The target was an acyl-CoA thioesterase from Eubacteriales, possibly a single domain of it, and the binder was a 115-residue nanobody.

Target sequence: MLKHKHDFEVQGYELDSFNHVNNAVYLNYLESARWNFFKDHGYLEFMMSERIYPVVIEAHIKYIRELKIFNKCTIETVWDIESNYIIANHNIRNKDTGLKVAKSTVKMALVSEEKIIQDIPENLKNKIKKTI

Starting nanobody: QVQLQESGGGLVQPGGSLRLSCAASGSISSILFMGWYRQPPGKQREWVATITRSGSTGYADSVKGRFAISRDNAKNTVYLQMNDLKPEDTAVYYCNAHGGRGSSWGQGTQVTVSS

Modelled complex:
Amino acid sequence: MLKHKHDFEVQGYELDSFNHVNNAVYLNYLESARWNFFKDHGYLEFMMSERIYPVVIEAHIKYIRELKIFNKCTIETVWDIESNYIIANHNIRNKDTGLKVAKSTVKMALVSEEKIIQDIPENLKNKIKKTI
Amino acid sequence: QVQLQESGGGLVQPGGSLRLSCAASGSISSILFMGWYRQPPGKQREWVATITRSGSTGYADSVKGRFAISRDNAKNTVYLQMNDLKPEDTAVYYCNAHGGRGSSWGQGTQVTVSS
């Protein structure tokens, strides 16, 4: 399984009036983790030069614990391929406590500027599946 | 729904430097990444550099080590610092912002590297 780690810290502008991270903000943290994976593996350059982008088709998220200001977290993403879809299995943990914060599965297709579904590049498919 | 205003282009000698700016306005909360493309004379537009919402950066091989992309969130502005400029860097430079609903482009700014 291909794994990727992304760290973040909760900032004040991300909190609601009850000092909690809004549920929608969790999806933004996950999105940043996915883009950092693409950067770390050289796919950011490919996507920008070819103008082909991941589009989220389906996302499921379980909210386990609330986040508060300055909580430091790690997102571990386990990547998979299903047919012509890229699958990201995300787990958010608090770095200081080790406790689970959220779990998510995100299903993506690659889409051109013209909104046409593209095949997943073989080198990306092989990198993700090669870690059996 | 995102407007981009570029500035900072001009004429510079080989080995010189320029800093391009791109100020974003409108629906800026929807922007996932911003960057620069360039179109050299008689060639297709090519990617130069990108900065993501989380601050990760990427560069085309032809500019690595010479160009640096950065962002000032308070001004909603992205910068391209271009150092050690070469004649092959001559192009119209376009700012690009991409969000979930597509791309926005600036009008372009001319950079000319000539002795």

The site was largely helical, spanning target Asn28 to Ser49, with loop residues Arg51 and Glu113 and strand residue Tyr53 alongside. Numbering is sequential along each chain, not by an antibody scheme. All structures were modeled, so every effect on binding below is a prediction rather than a measurement. The starting nanobody served as the first reference, the best design so far.

The way I see it, S54V in CDR2 was a non-event for predicted binding. Binder Ser54 had rested against target Ser32, and valine also reached Asn28 and Glu31. These are polar neighbors, which may explain why extra nonpolar contact earned nothing.

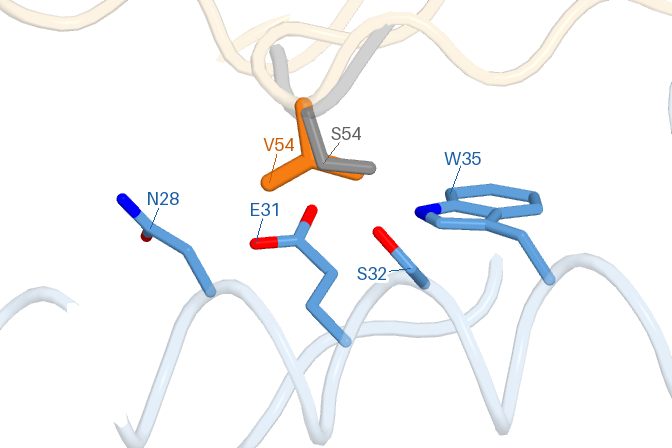
S54V near target Asn28, Glu31 and Ser32, with the old binder laid onto the new pose, the old side chain gray, the new one orange and target residues blue. Each close-up shows one of several predicted models, with close polar atoms joined by dashes; only those that persist from model to model count as bonds in the text.

F33L/S54R/T57I/S103N sent predicted binding sharply downward. No reliable pose emerged. In the reference, binder Phe33 had lain against target Trp35, Met48 and Tyr53, while binder Ser103 hydrogen-bonded to target Arg51 and Glu113. Losing either might have mattered, but the four edits could not be separated.

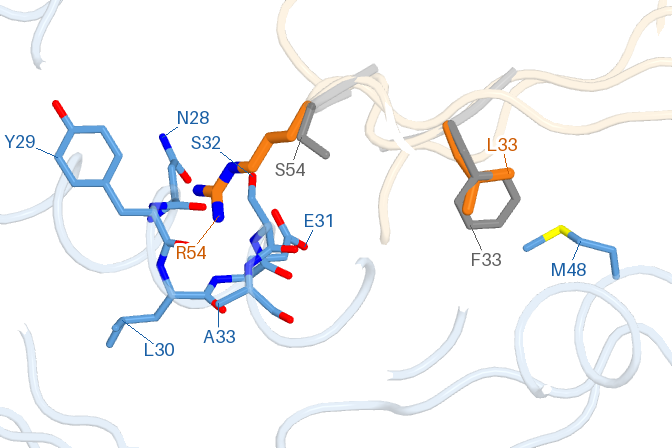
F33L and S54R laid onto the earlier pose, near target Glu31, Ser32 and Met48.

For the S54Q variant, predicted affinity fell relative to the reference. Glutamine kept the contact with target Ser32 and added a hydrogen bond to Glu31, so the contacts did not explain the decline.

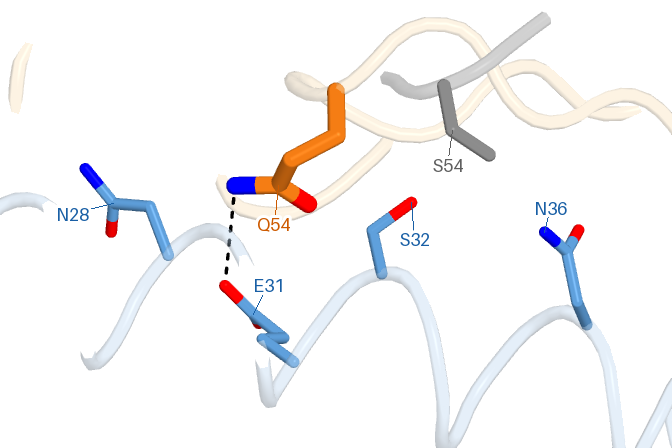
S54Q with target Asn28, Glu31, Ser32 and Asn36.

H98I in CDR3 was a large loss for modeled binding. Binder His98 had sat against target Tyr53, and with isoleucine the complex could not be placed with confidence. A flat ring probably suited that tyrosine better than a branched aliphatic group.

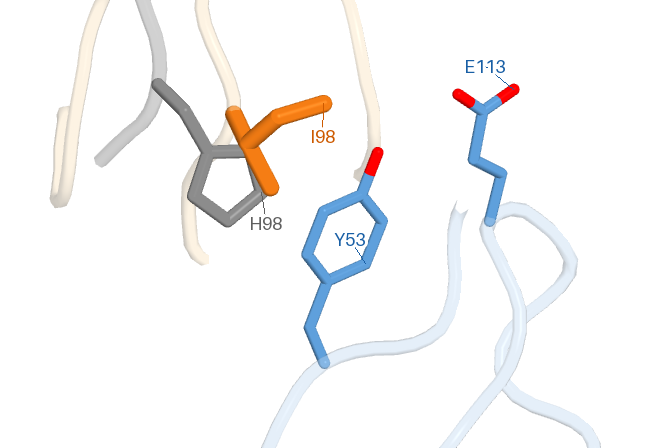
H98I with target Tyr53 and Glu113.

T52L in CDR2 moved predicted binding upward. Binder Thr52 had made no lasting contact, whereas leucine lay against target Trp35, Asn36 and Lys39, plausibly covering nonpolar surface that threonine could not reach. Elsewhere, binder Arg53 traded its salt bridge with target Glu31 for one with Glu14, and binder Ser54 now hydrogen-bonded to target Asn36. T52L was carried forward in the new reference.

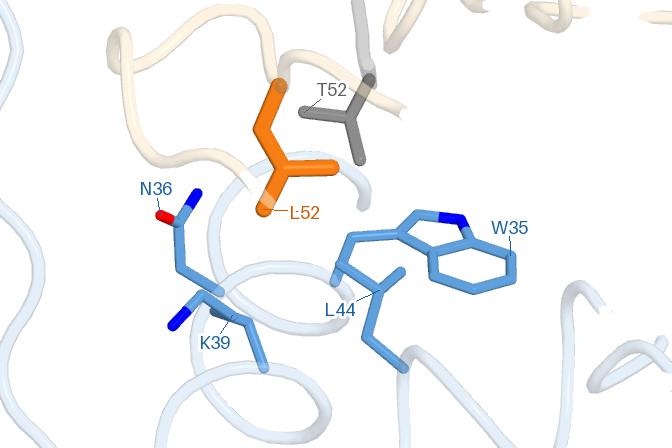
T52L with target Trp35, Asn36, Lys39 and Leu44.

For L32F/F33L/R53P/S54L, expected affinity fell steeply. The model found no dependable pose. These edits removed the binder's Phe33 ring from target Trp35 and Met48, along with the side chains bonding to Glu14 and Asn36. Proline may also have strained CDR2, but no single cause was isolated.

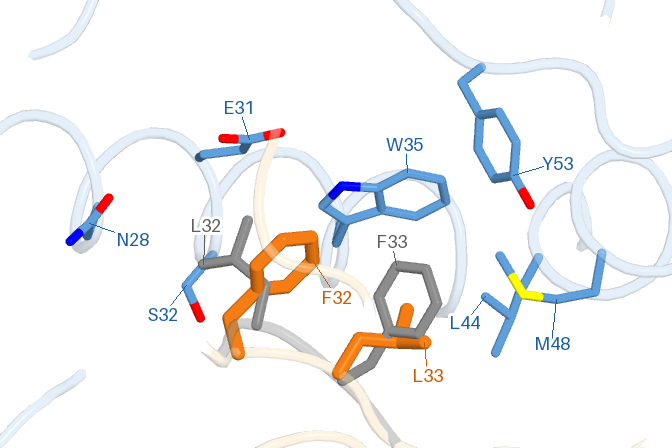
L32F and F33L laid onto the earlier pose, near target Glu31, Trp35 and Met48.

As I read it, S56G was a heavy loss for predicted binding. Binder Ser56 had only grazed target Asn36 and Lys39; glycine grazed Lys39 alone, and binder Tyr37 lost its packing against target Arg51. Such small changes hardly explained the drop, though glycine may have loosened CDR2.

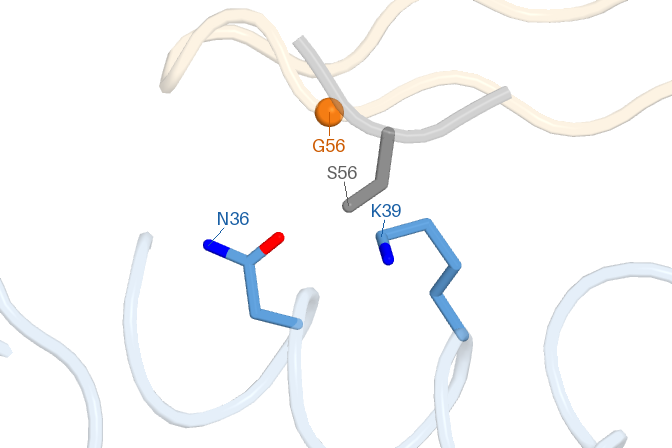
S56G with target Asn36 and Lys39.

With G58N, the direction of computed binding was downward. Binder Gly58 had brushed target Leu44, and asparagine made only glancing contacts with Lys39, Leu44 and Glu45. The amide may have added bulk without finding a partner. Binder Asp61 also approached the like-charged target Glu45.

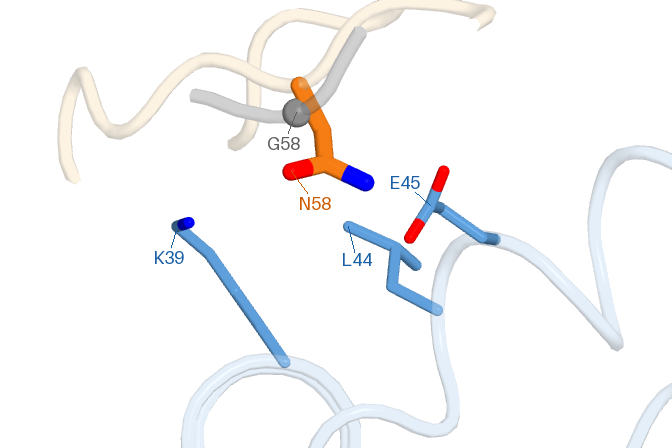
G58N with target Lys39, Leu44 and Glu45.

For S29A/R53N/S54R/S56V, predicted affinity stayed about level. The pose shifted, and binder Arg54 took over the salt bridge to target Glu14 from position 53 while also meeting target Tyr29. Binder Val56 made only light contacts, and binder Leu52 lost target Asn36. Gains and losses may have canceled, and the reference stood.

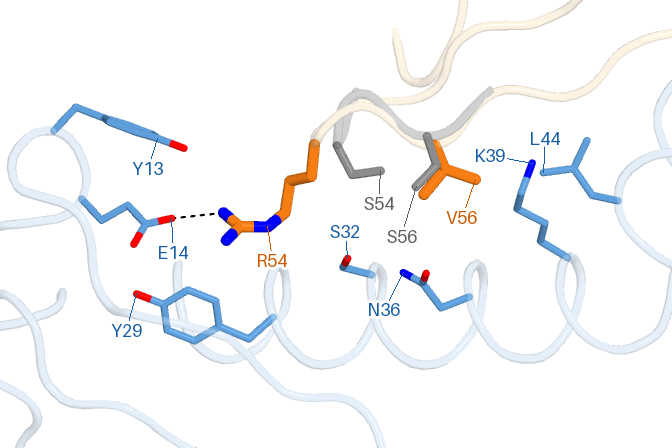
S54R and S56V near target Glu14, Tyr29, Asn36 and Lys39, with the old binder laid onto the new pose.

S54F was, to my eye, neutral for modeled binding. In a shifted pose, binder position 54 exchanged its hydrogen bond to target Asn36 for packing against Asn28 and Ser32. As with valine, a nonpolar group on this polar patch brought no apparent benefit.

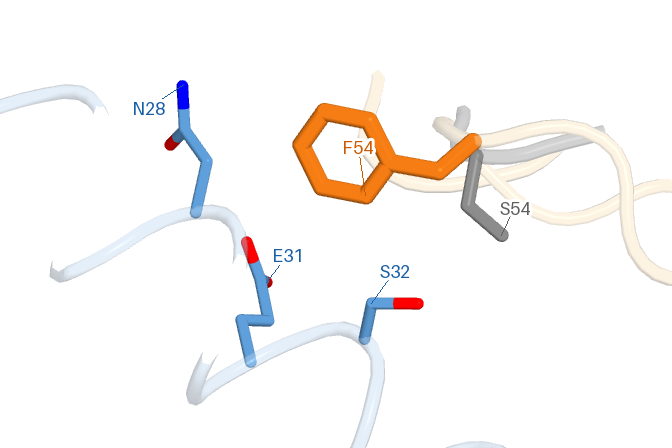
S54F near target Asn28, Glu31 and Ser32, with the old binder laid onto the new pose.

S56T pushed predicted binding downward. Where serine had made marginal contacts, threonine hydrogen-bonded to target Asn36 and leaned on Lys39. Binder Leu52 lost its own contact with Asn36, however, so the new bond may have come at a neighbor's expense.

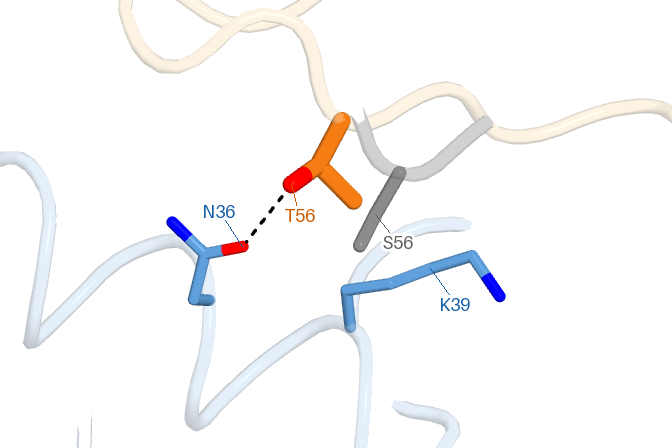
S56T with target Asn36 and Lys39.

For L32K/R53Y/S56E/G58N, expected affinity fell. Binder Lys32 and Glu56 formed salt bridges with target Glu31 and Lys39, respectively, while binder position 53 gave up its bridge to target Glu14. Exposed charge pairs often barely repay the cost of shedding water, and the set included G58N, already unfavorable alone.

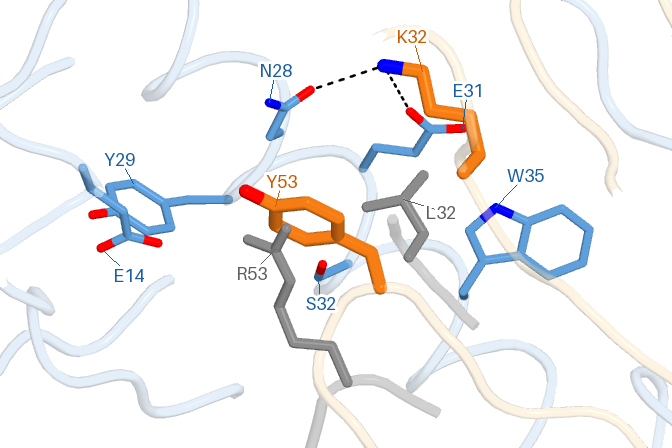
L32K and R53Y with target Glu14, Asn28 and Glu31.

L32K/L52K/T57L/G100E amounted to a major loss for predicted binding. No trustworthy pose was found. Lysine at binder position 52 would have put a positive charge beside target Trp35 and Lys39, where leucine had fitted. That was a plausible cause, though three other edits came with it.

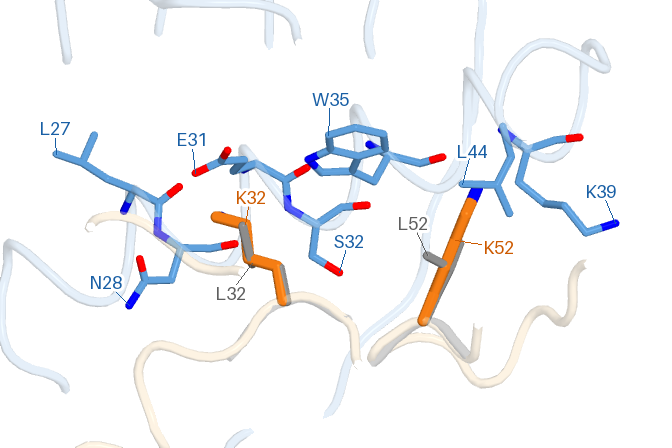
L52K and L32K laid onto the earlier pose, near target Glu31, Trp35 and Lys39.

Under L52Q, modeled binding headed downward. Glutamine retained target Trp35 but not Asn36 or Lys39, and binder Ser54 lost its hydrogen bond to target Asn36. Because glutamine is close to leucine in size, this single edit suggested that nonpolar character mattered here.

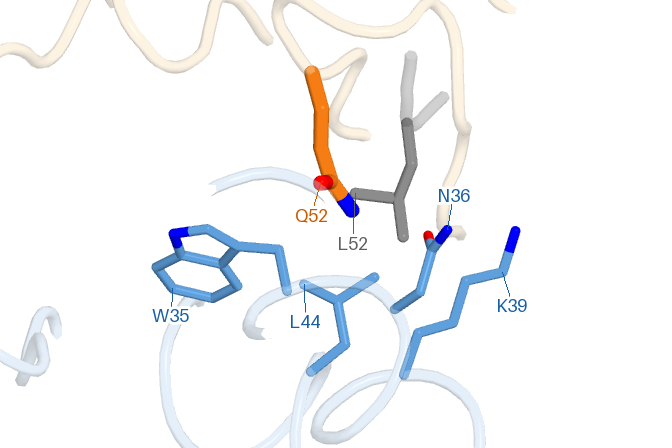
L52Q with target Trp35, Asn36, Lys39 and Leu44.

For L32I/F33I/L52D/Y59S, predicted affinity fell a long way. The nanobody had no convincing placement. Both binder Phe33 and Leu52 had bordered target Trp35, and replacing them with a smaller branched group and a carboxylate probably disrupted that packing, although the individual effects stayed unresolved.

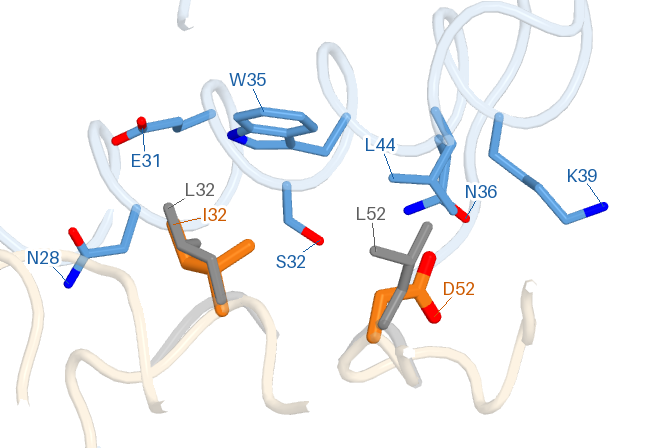
L32I and L52D laid onto the earlier pose, near target Glu31, Trp35 and Lys39.

The way I see it, S30G/L52F/S56I/R101L was a gain for predicted binding. The pose shifted, and binder Phe52 kept target Trp35 while exchanging Asn36 and Lys39 for the nonpolar Leu44 and Met48. Binder Ile56 settled against target Trp35 and Asn36. Binder positions 30 and 101 made no lasting contact before or after. Fuller burial of the hydrophobic patch was the likeliest explanation, but no edit could be credited alone. All four were carried forward.

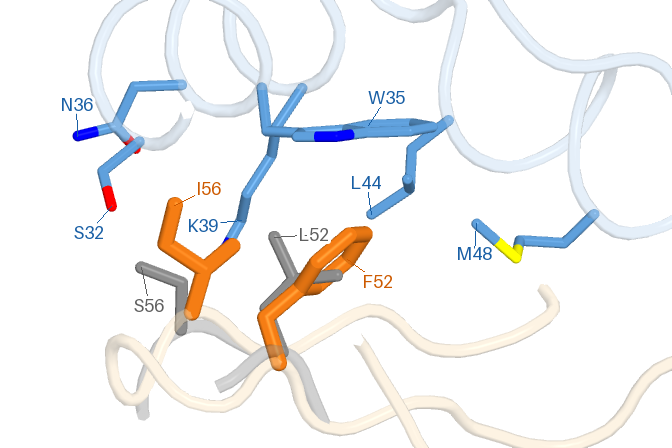
L52F and S56I near target Trp35, Asn36, Leu44 and Met48, with the old binder laid onto the new pose.

This variant, S30G/T52F/S56I/R101L relative to the start, was the best overall. It had a confidently modeled interface and was predicted to bind far better than the starting nanobody.

Final nanobody: QVQLQESGGGLVQPGGSLRLSCAASGSISGILFMGWYRQPPGKQREWVATIFRSGITGYADSVKGRFAISRDNAKNTVYLQMNDLKPEDTAVYYCNAHGGLGSSWGQGTQVTVSS

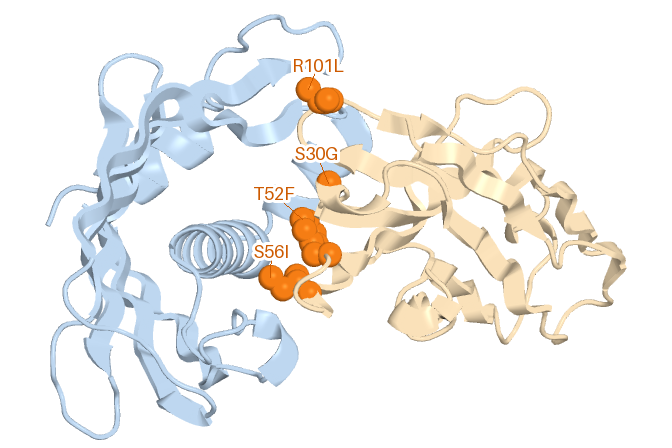
The whole final complex, with the target pale blue, the binder pale orange and side chains that differ from the start as orange spheres.

Taken together, the predictions favored covering target Trp35, Leu44 and Met48 with nonpolar side chains. Binder position 52 gave the clearest evidence, doing best with leucine or, among other edits, phenylalanine. Binder Phe33 and Ile56 joined it around target Trp35, while binder Tyr37, Trp47 and Thr50 surrounded target Met48, with Tyr37 also hydrogen-bonding to its backbone. Binder His98 against target Tyr53 appeared worth preserving. At the edges, binder Arg53 paired with target Glu31, Ser103 hydrogen-bonded to target Glu113, and Trp105 lay against target Arg51, though none of these three was tested alone.

The predictions disfavored polar or charged replacements for a nonpolar residue at binder position 52, glycine or threonine at 56, asparagine at 58 and isoleucine at 98. Every variant lacking binder Phe33 fared poorly, though always alongside other edits. Binder position 54 tolerated valine or phenylalanine without benefit and did worse with glutamine. Overall, the models favored hydrophobic packing around target Trp35 over extra hydrogen bonds or salt bridges at the rim.